A protein surface built to hold nucleic acid poses a mixed chemical problem for a binder, because charged side chains lie beside exposed aromatic rings and polar backbone groups. Each gives up water when it is covered and needs a suitable partner in return. The target here was single-stranded DNA-binding protein, at a site made mostly of β-strands, and the binder was a nanobody.

Target sequence: MNKVILIGRLCRDPDLKNTTTGKAVATFNLAVDRRFKNKDGQKEADFVPIVVWGKQAEFAGQYLSKGSQIGVSGRLQVRSYDAQDGQRRYVTEVVADEINFISTKPKEGAKRSQQVPDEPMGLDADFHLMANDDDIPF

Starting nanobody: EVQLVESGGGLVQPGRSLTLSCAASGFTVDDDLVGWYRQAPGKQRELVAAIHDDRIYYADSVKGRFTISRDNAKNSIYLQMNSLRPEDTALYYCARIAGPGFGRLSVWGQGTQVTVSS

Computed backbone of the complex, before any changes:
Amino acid sequence: MNKVILIGRLCRDPDLKNTTTGKAVATFNLAVDRRFKNKDGQKEADFVPIVVWGKQAEFAGQYLSKGSQIGVSGRLQVRSYDAQDGQRRYVTEVVADEINFISTKPKEGAKRSQQVPDEPMGLDADFHLMANDDDIPF
Amino acid sequence: EVQLVESGGGLVQPGRSLTLSCAASGFTVDDDLVGWYRQAPGKQRELVAAIHDDRIYYADSVKGRFTISRDNAKNSIYLQMNSLRPEDTALYYCARIAGPGFGRLSVWGQGTQVTVSS
């Protein structure tokens, strides 16, 4: 069983890209607050990399922005890649299979009339199956 | 072009303090997830501290001893390292931290060496 459930805020707008086969992918870091502030009264957080595939990635790019608060349900994935300096790097990330809006934080002094869906951001079984298989669309 | 230039490294005795500085250009430290990594000889590069907005992260090994801060006017980030130990010896990198995959890539500076030795 591999299931991760997070509530947090986006550190920046999602990076949205299409693969060479046209499959969308969105990535962002999610700031997940820890239970207590540190000794200096600062908020402690974990910065968790999130990956979203397919139509759900397109919806994330359209509806999510820096400061958006979301719930993420997905799986933990550990992968490796060779960095440009030749060293092997390991990445721990969450591959989202469901995203729920909680709030959107608009820019101060600017009115935003962005409607946020009540339902989870994502397509159902097809997206979930692809995320669980760790397939790269191209 | 995004650039990050670290400074402030050196040789220090155990128990002493050192402040690292990182001057950033090509982006605003206020708008991004930024932080410090370190890499000791023969080990993987590890995240030491990060800051975004009013939120911070510290690795367990440095919690209570290291403090990350930033100065938005100077577009710089800092790492105050107190109670230094020999195991803190590493090359320290300032970074703009990106998510995985195909968008914006993480960017590192050249690093500044910190050596904690008697």

Residues are numbered sequentially along each chain, not by an antibody scheme. All interfaces were computer models, and every effect on binding was predicted from them rather than measured. Each trial mutated the template, meaning the best design up to that point.

In the starting model, the binder's CDR1 loop formed salt bridges with target Arg12 and Lys66. CDR2 ran alongside target residues Gln42 to Phe47, and CDR3 reached across to target Val25, Thr27, Pro49 and Trp53.

The first trial, G101Y in CDR3, gave a binder predicted to be looser than the template. Binder Gly101 had only grazed target Arg79, and the tyrosine variant could not be placed on the target with confidence. A ring may have been hard to accommodate in the loop as it then stood, but no reliable contacts were available to show this.

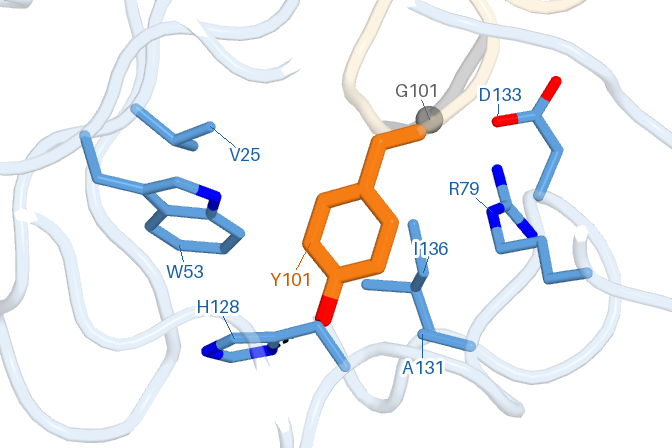
G101Y near target Val25, Trp53 and Arg79, with the old side chain in gray, the new one in orange and target residues in blue. Each close-up shows one of several predicted models, with close polar atoms joined by dashes; the text goes by what most predictions agree on, which may be fewer bonds.

The predicted affinity of the R55Y variant sank far below that of the template. In CDR2, Arg55 had made a salt bridge with target Asp33 and rested against Lys43 and Ala45, despite the nearby positive charges of target Arg9 and Lys43. The variant yielded no dependable binding geometry, so loss of the ion pair was a plausible cause but an unproven one.

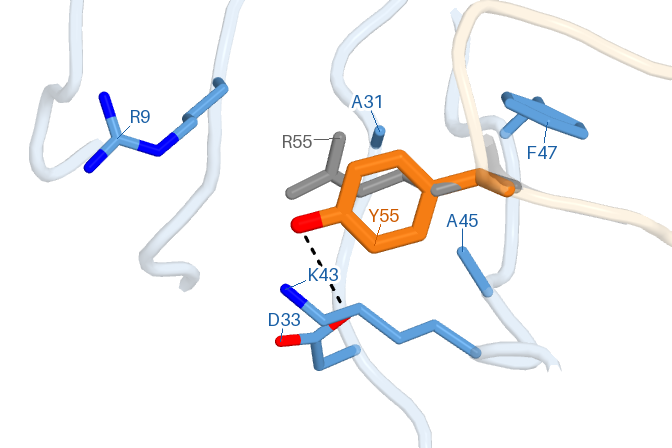
R55Y among target Arg9, Asp33, Lys43, Ala45 and Phe47.

With D54S present, the binder's hold on the target was expected to loosen. Binder Asp54, also in CDR2, had lain against target Lys43 and paired with its charge. Serine is both smaller and neutral, and the modelled complex was too uncertain to reveal which difference mattered.

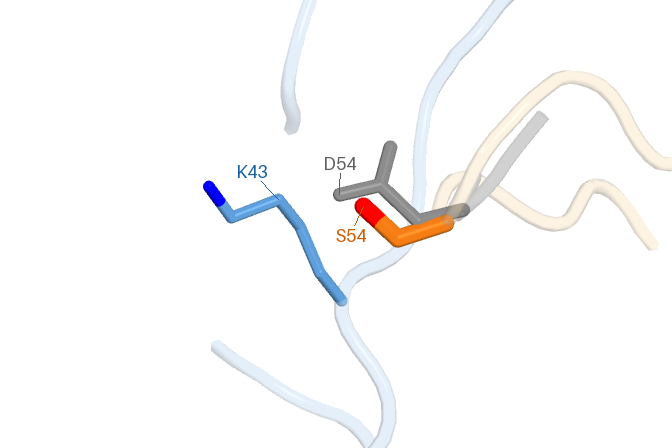
D54S beside target Lys43.

When R55K/I56L/G103S/R104E was introduced, computed binding weakened. CDR2 kept its main polar links: Lys55 still paired with target Asp33, and Leu56 retained the backbone hydrogen bonds to target Lys43 and Ala45. In CDR3, Arg104 had lain against target Arg12 and Asp15, with a backbone hydrogen bond to the latter, whereas Glu104 met target Tyr81 instead. Binder Ser103 found no lasting partner, and Phe102 lost its backbone bond to target Lys17. Disturbance of CDR3 may have contributed, but no mutation could be blamed individually.

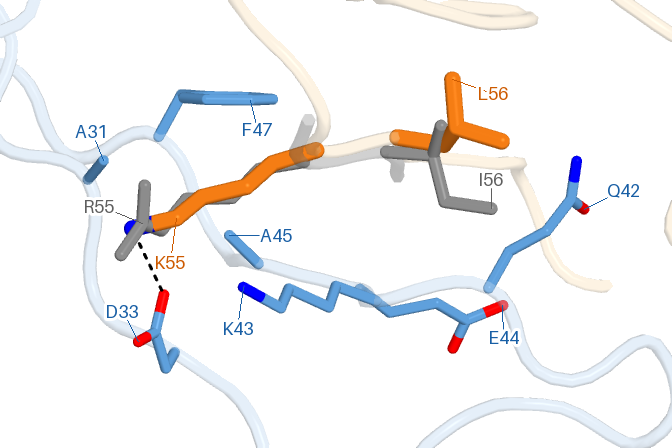
R55K and I56L with target Asp33, Gln42, Lys43, Glu44 and Ala45.

I56E left the binder much looser than the template, according to the prediction. Binder Ile56 had touched target Gln42 and Glu44 while its main chain paired with those of Lys43 and Ala45. No trustworthy arrangement emerged for the variant. Glutamate would bring a negative charge close to target Glu44 and favors extended strands less than isoleucine does, either of which might have unsettled the pairing.

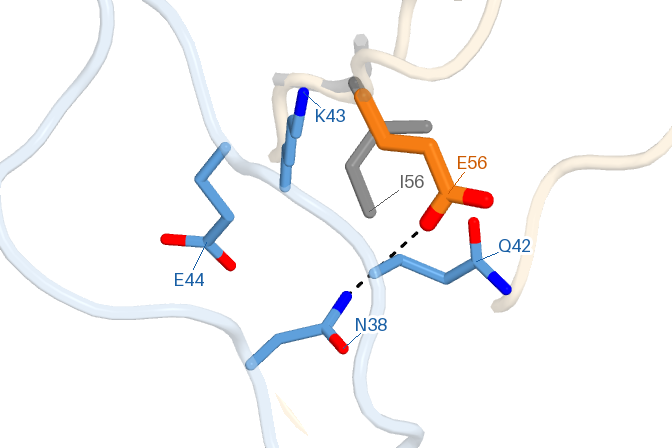
I56E next to target Gln42, Lys43 and Glu44.

The H52W variant's modelled affinity rose far above the template's. In CDR2, His52 had contacted target Cys11 and Phe47 and hydrogen-bonded to the Cys11 backbone. Trp52 preserved all of this and extended to target Arg9, Leu10 and Ala31. The indole probably suited the site because it offers a ring NH, as histidine does, on a much broader nonpolar face. Binder Arg55 no longer packed against target Asp33, and the backbone bond from binder Phe102 to target Lys17 disappeared, but these losses were apparently outweighed. H52W was carried forward.

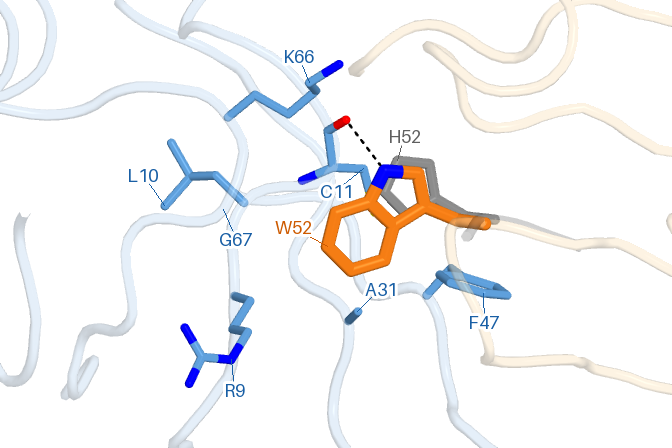
H52W among target Arg9, Leu10, Cys11, Ala31 and Phe47.

With G99P in place, the predicted hold on the target tightened. Gly99 in CDR3 had merely brushed target Thr27, Phe28 and Asn29, and the proline ring settled against them. Binder Pro100 traded its packing on target Thr27 for Val91 and gained a backbone hydrogen bond to Arg79, while binder Ala98 lost its backbone bond to target Asn29. Proline may have both filled a gap and reduced the flexibility that the loop had to surrender on binding. The template now carried H52W/G99P.

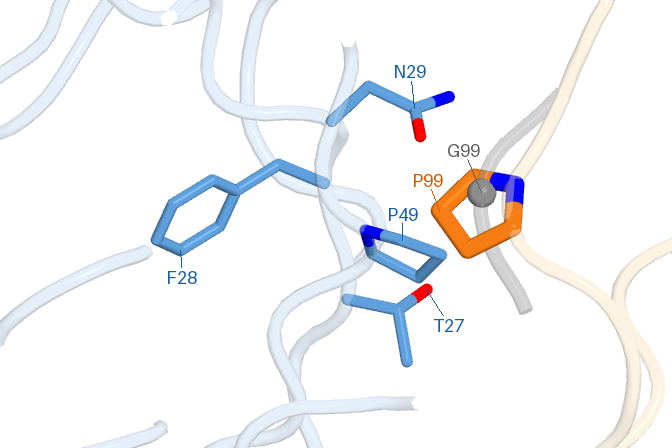
G99P with target Thr27, Phe28, Asn29 and Pro49.

Introducing L33T was predicted to weaken binding greatly. Leu33 in CDR1 had spanned target Cys11, Asn29 and Phe47, adjoining the surface covered by binder Trp52, whereas threonine scarcely reached Cys11. The shorter, more polar side chain probably left this patch poorly covered. New contacts of binder Arg55 with target Lys43 and binder Arg104 with target Arg12 did not compensate.

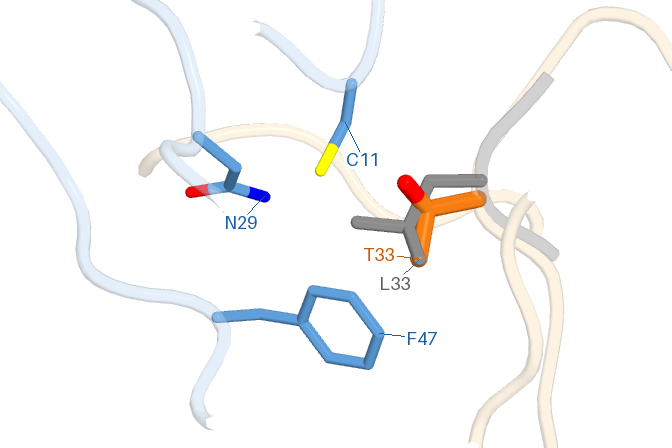
L33T facing target Cys11, Asn29 and Phe47.

Y57W produced a binder computed to be on par with the template. Both rings at this CDR2 position leaned on target Phe47, and elsewhere binder Arg104 came against target Arg12. The larger ring found no additional partner, which suggested that size alone offered little here. Tyr57 was retained.

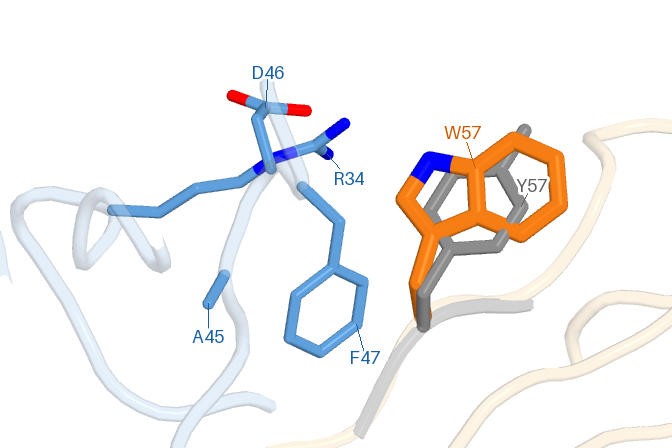
Y57W near target Arg34, Ala45, Asp46 and Phe47.

R55Y was tried again, now on the H52W/G99P background, and its expected affinity fell below the template's. This time the tyrosine could be located, lying across target Asp33, Lys43, Ala45 and Phe47. It removed the arginine's like-charge encounters with target Arg9 and Lys43, but also the salt bridge to Asp33. Broader packing seemed a poor exchange for that ion pair.

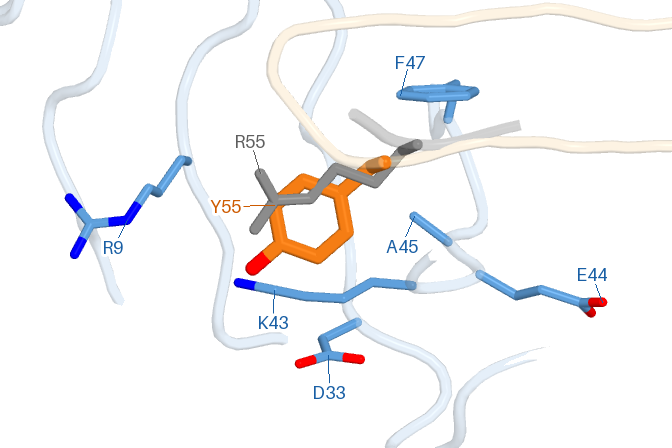
R55Y with target Arg9, Asp33, Lys43, Ala45 and Phe47.

With G101W present, the modelled hold stayed about the same. Where binder Gly101 had hardly reached target Arg79, tryptophan lay against Val51, Trp53 and Arg79. Binder Phe102 had already covered those residues, however, and it now gave up target Trp53 and picked up Thr27. One ring may largely have displaced the other, and the template was left unchanged.

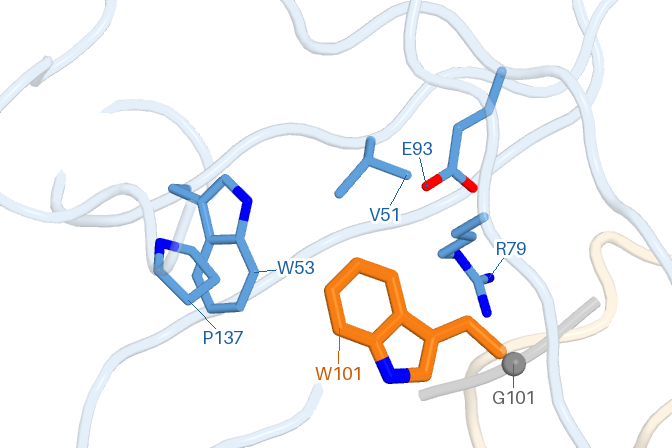
G101W among target Val51, Trp53, Arg79 and Glu93.

When P100S/G101Y/F102L/L105E was introduced into CDR3, predicted binding improved. Tyr101 took over target Val51, Trp53 and Arg79 from the former Phe102 and also reached Val25, Thr27 and Glu93. Leu102 rested on target Val25 and made a backbone hydrogen bond to Lys17. Ser100 kept the backbone bond to target Arg79 and met Tyr81 in place of Pro49 and Val91, while Glu105 only skimmed target Tyr81. Binder Gln44, Arg55 and Pro99 gained contacts with target Tyr90, Phe47 and Pro49, respectively.

G101Y alone had been unfavorable in the starting design, so its surroundings seemed to matter. A more flexible neighbor on one side and a smaller one on the other may have made room for the ring, although no mutation could be credited separately. All four entered the template.

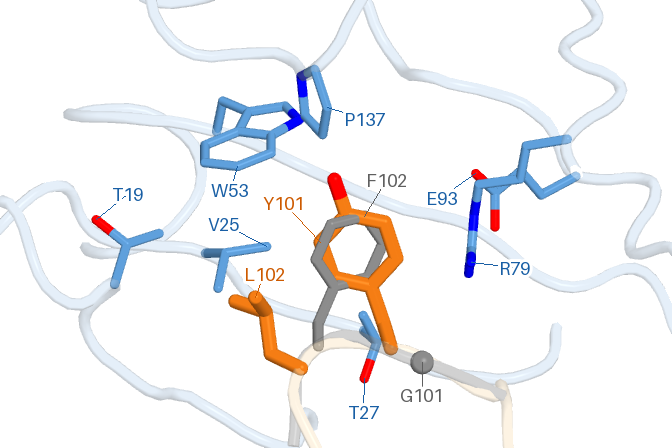
F102L and G101Y with target Val25, Thr27, Trp53, Arg79 and Glu93.

D32T/D53Y/L102Q/E105R made a binder predicted to be far looser than this template. Thr32 in CDR1 lost the aspartate's salt bridge to target Arg12. Gln102 touched target Lys17 but lacked the leucine's backbone bond to it and its contact with Val25. Binder Tyr53 barely met target Lys66, and Arg105 had no stable partner. The whole nanobody shifted, separating its Trp52, Arg55 and Pro99 from target Gly67, Phe47 and Pro49, respectively, and bringing its Arg104 against the like-charged target Arg12. Leaving Arg12 without its countercharge was one possible cause among several.

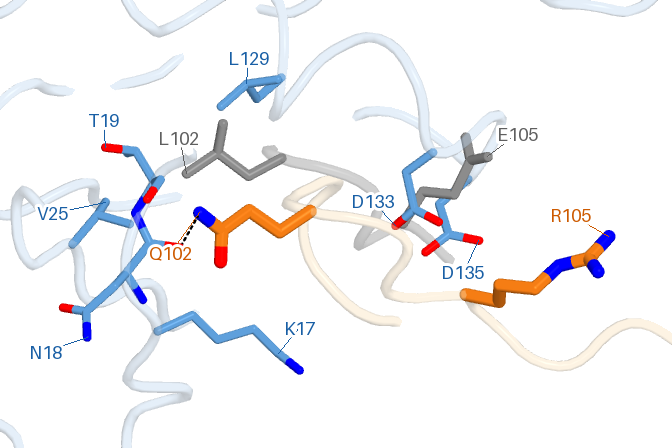
L102Q and E105R with target Lys17, Asn18, Thr19 and Val25.

The S100E variant's computed affinity stayed level with the template's. Glutamate preserved the backbone bond to target Arg79, added a hydrogen bond to Tyr81 and reached Val91. Framework Arg45 gained a salt bridge with target Asp85, while binder Tyr101 lost touch with target Glu93. The cost of partly dehydrating a carboxylate may have offset the gains, and Ser100 remained.

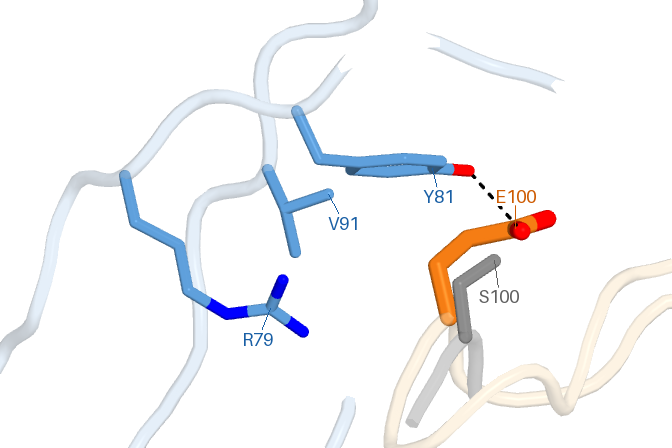
S100E beside target Arg79, Tyr81 and Val91.

With D54Q in the binder, its hold was expected to remain much as before. Glutamine gave up the salt bridge to target Lys43 and made only glancing contact with it. Binder Arg55 moved its packing from target Phe47 to Asp33, and binder Tyr101 again parted from target Glu93. The charge at position 54 thus appeared dispensable in this template, and the earlier penalty for serine may have reflected its small size or the different background. Asp54 was kept.

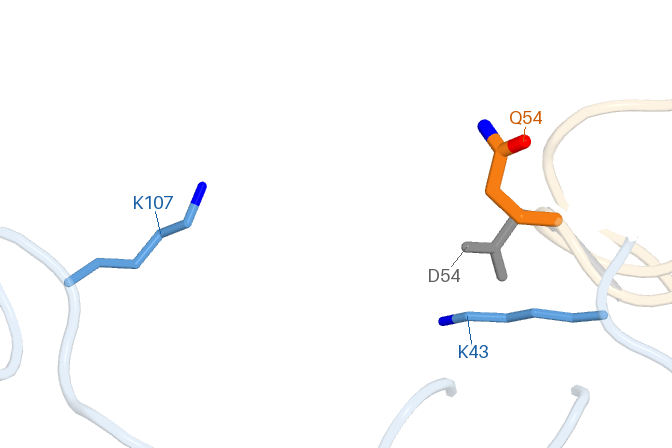
D54Q near target Lys43 and Lys107.

Introducing R96W left predicted binding about the same. At the base of CDR3, Arg96 had stood close to the positive charge of target Arg12, and tryptophan replaced that encounter with packing. Binder Asp53 also gained a salt bridge to target Lys105, though binder Tyr101 lost target Glu93. The contacts did not explain why these mostly attractive changes brought no benefit, and the mutation was not adopted.

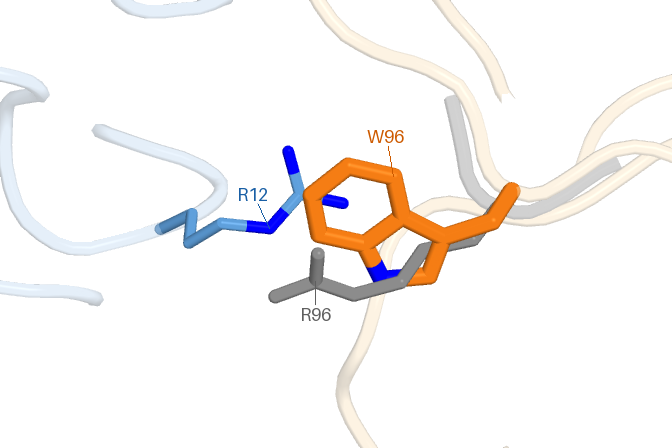
R96W beside target Arg12.

L33M/P99M/S100E/L102E gave a binder modelled as much looser than the template. Met33 kept the leucine's partners, and Glu100 hydrogen-bonded much as it had when tolerated alone. Met99 left target Phe28 and Asn29 for Ile50, Val51 and Glu93. Glu102 lost target Lys17 and Val25 and only grazed Thr19, while binder Tyr101 withdrew from target Val51 and Glu93. Removing the proline's constraint and placing a charge near a valine were both credible causes, which this trial could not separate.

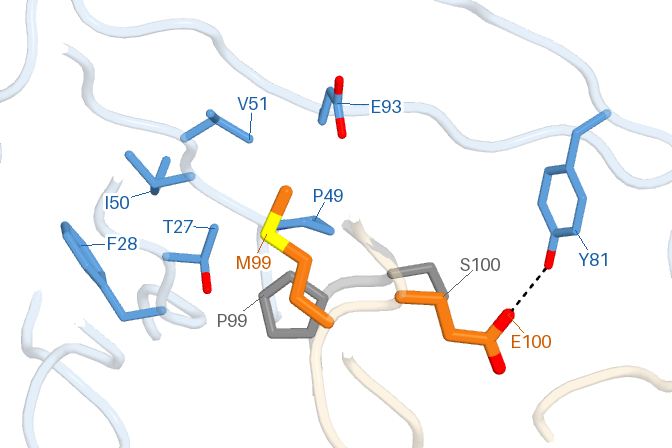
P99M and S100E with target Thr27, Phe28, Pro49, Ile50, Val51, Tyr81 and Glu93.

The best design overall was H52W/G99P/P100S/G101Y/F102L/L105E. Its interface was modelled with confidence, and it was predicted to bind far better than the starting nanobody.

Final nanobody: EVQLVESGGGLVQPGRSLTLSCAASGFTVDDDLVGWYRQAPGKQRELVAAIWDDRIYYADSVKGRFTISRDNAKNSIYLQMNSLRPEDTALYYCARIAPSYLGRESVWGQGTQVTVSS

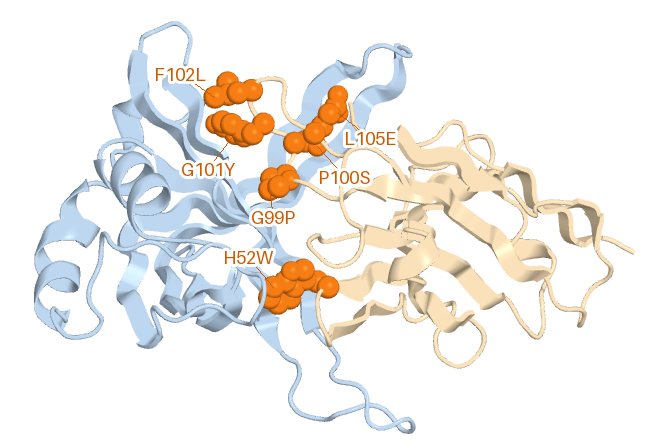
The whole final complex, with the target in pale blue, the binder in pale orange and side chains that differ from the start as orange spheres.

Taken together, the predictions favored thorough nonpolar coverage around target Cys11 and Phe47. This came from tryptophan at binder position 52, which kept a hydrogen bond while widening its footprint, a leucine-sized side chain at 33, and an aromatic ring at 57, where tyrosine sufficed. Alongside, they favored a positive residue at 55 facing target Asp33 and a hydrophobic one at 56, where the main chains paired. In CDR3 they preferred proline at 99 and, as a set with Glu105, serine at 100, tyrosine at 101 over target Val51, Trp53 and Arg79, and leucine at 102 on target Val25.

The predictions disfavored threonine at 33, serine at 54, tyrosine at 55, glutamate at 56 and tyrosine at 101 in the unaltered loop. Evidence from combined mutations also argued, less firmly, against polar replacements for Leu102 and against removing Asp32 from target Arg12. Added bulk, an extra hydrogen bond or relief of like charges did not by itself ensure a predicted gain. The clearest gains came from side chains that filled adjacent surface while keeping the partners their position already had.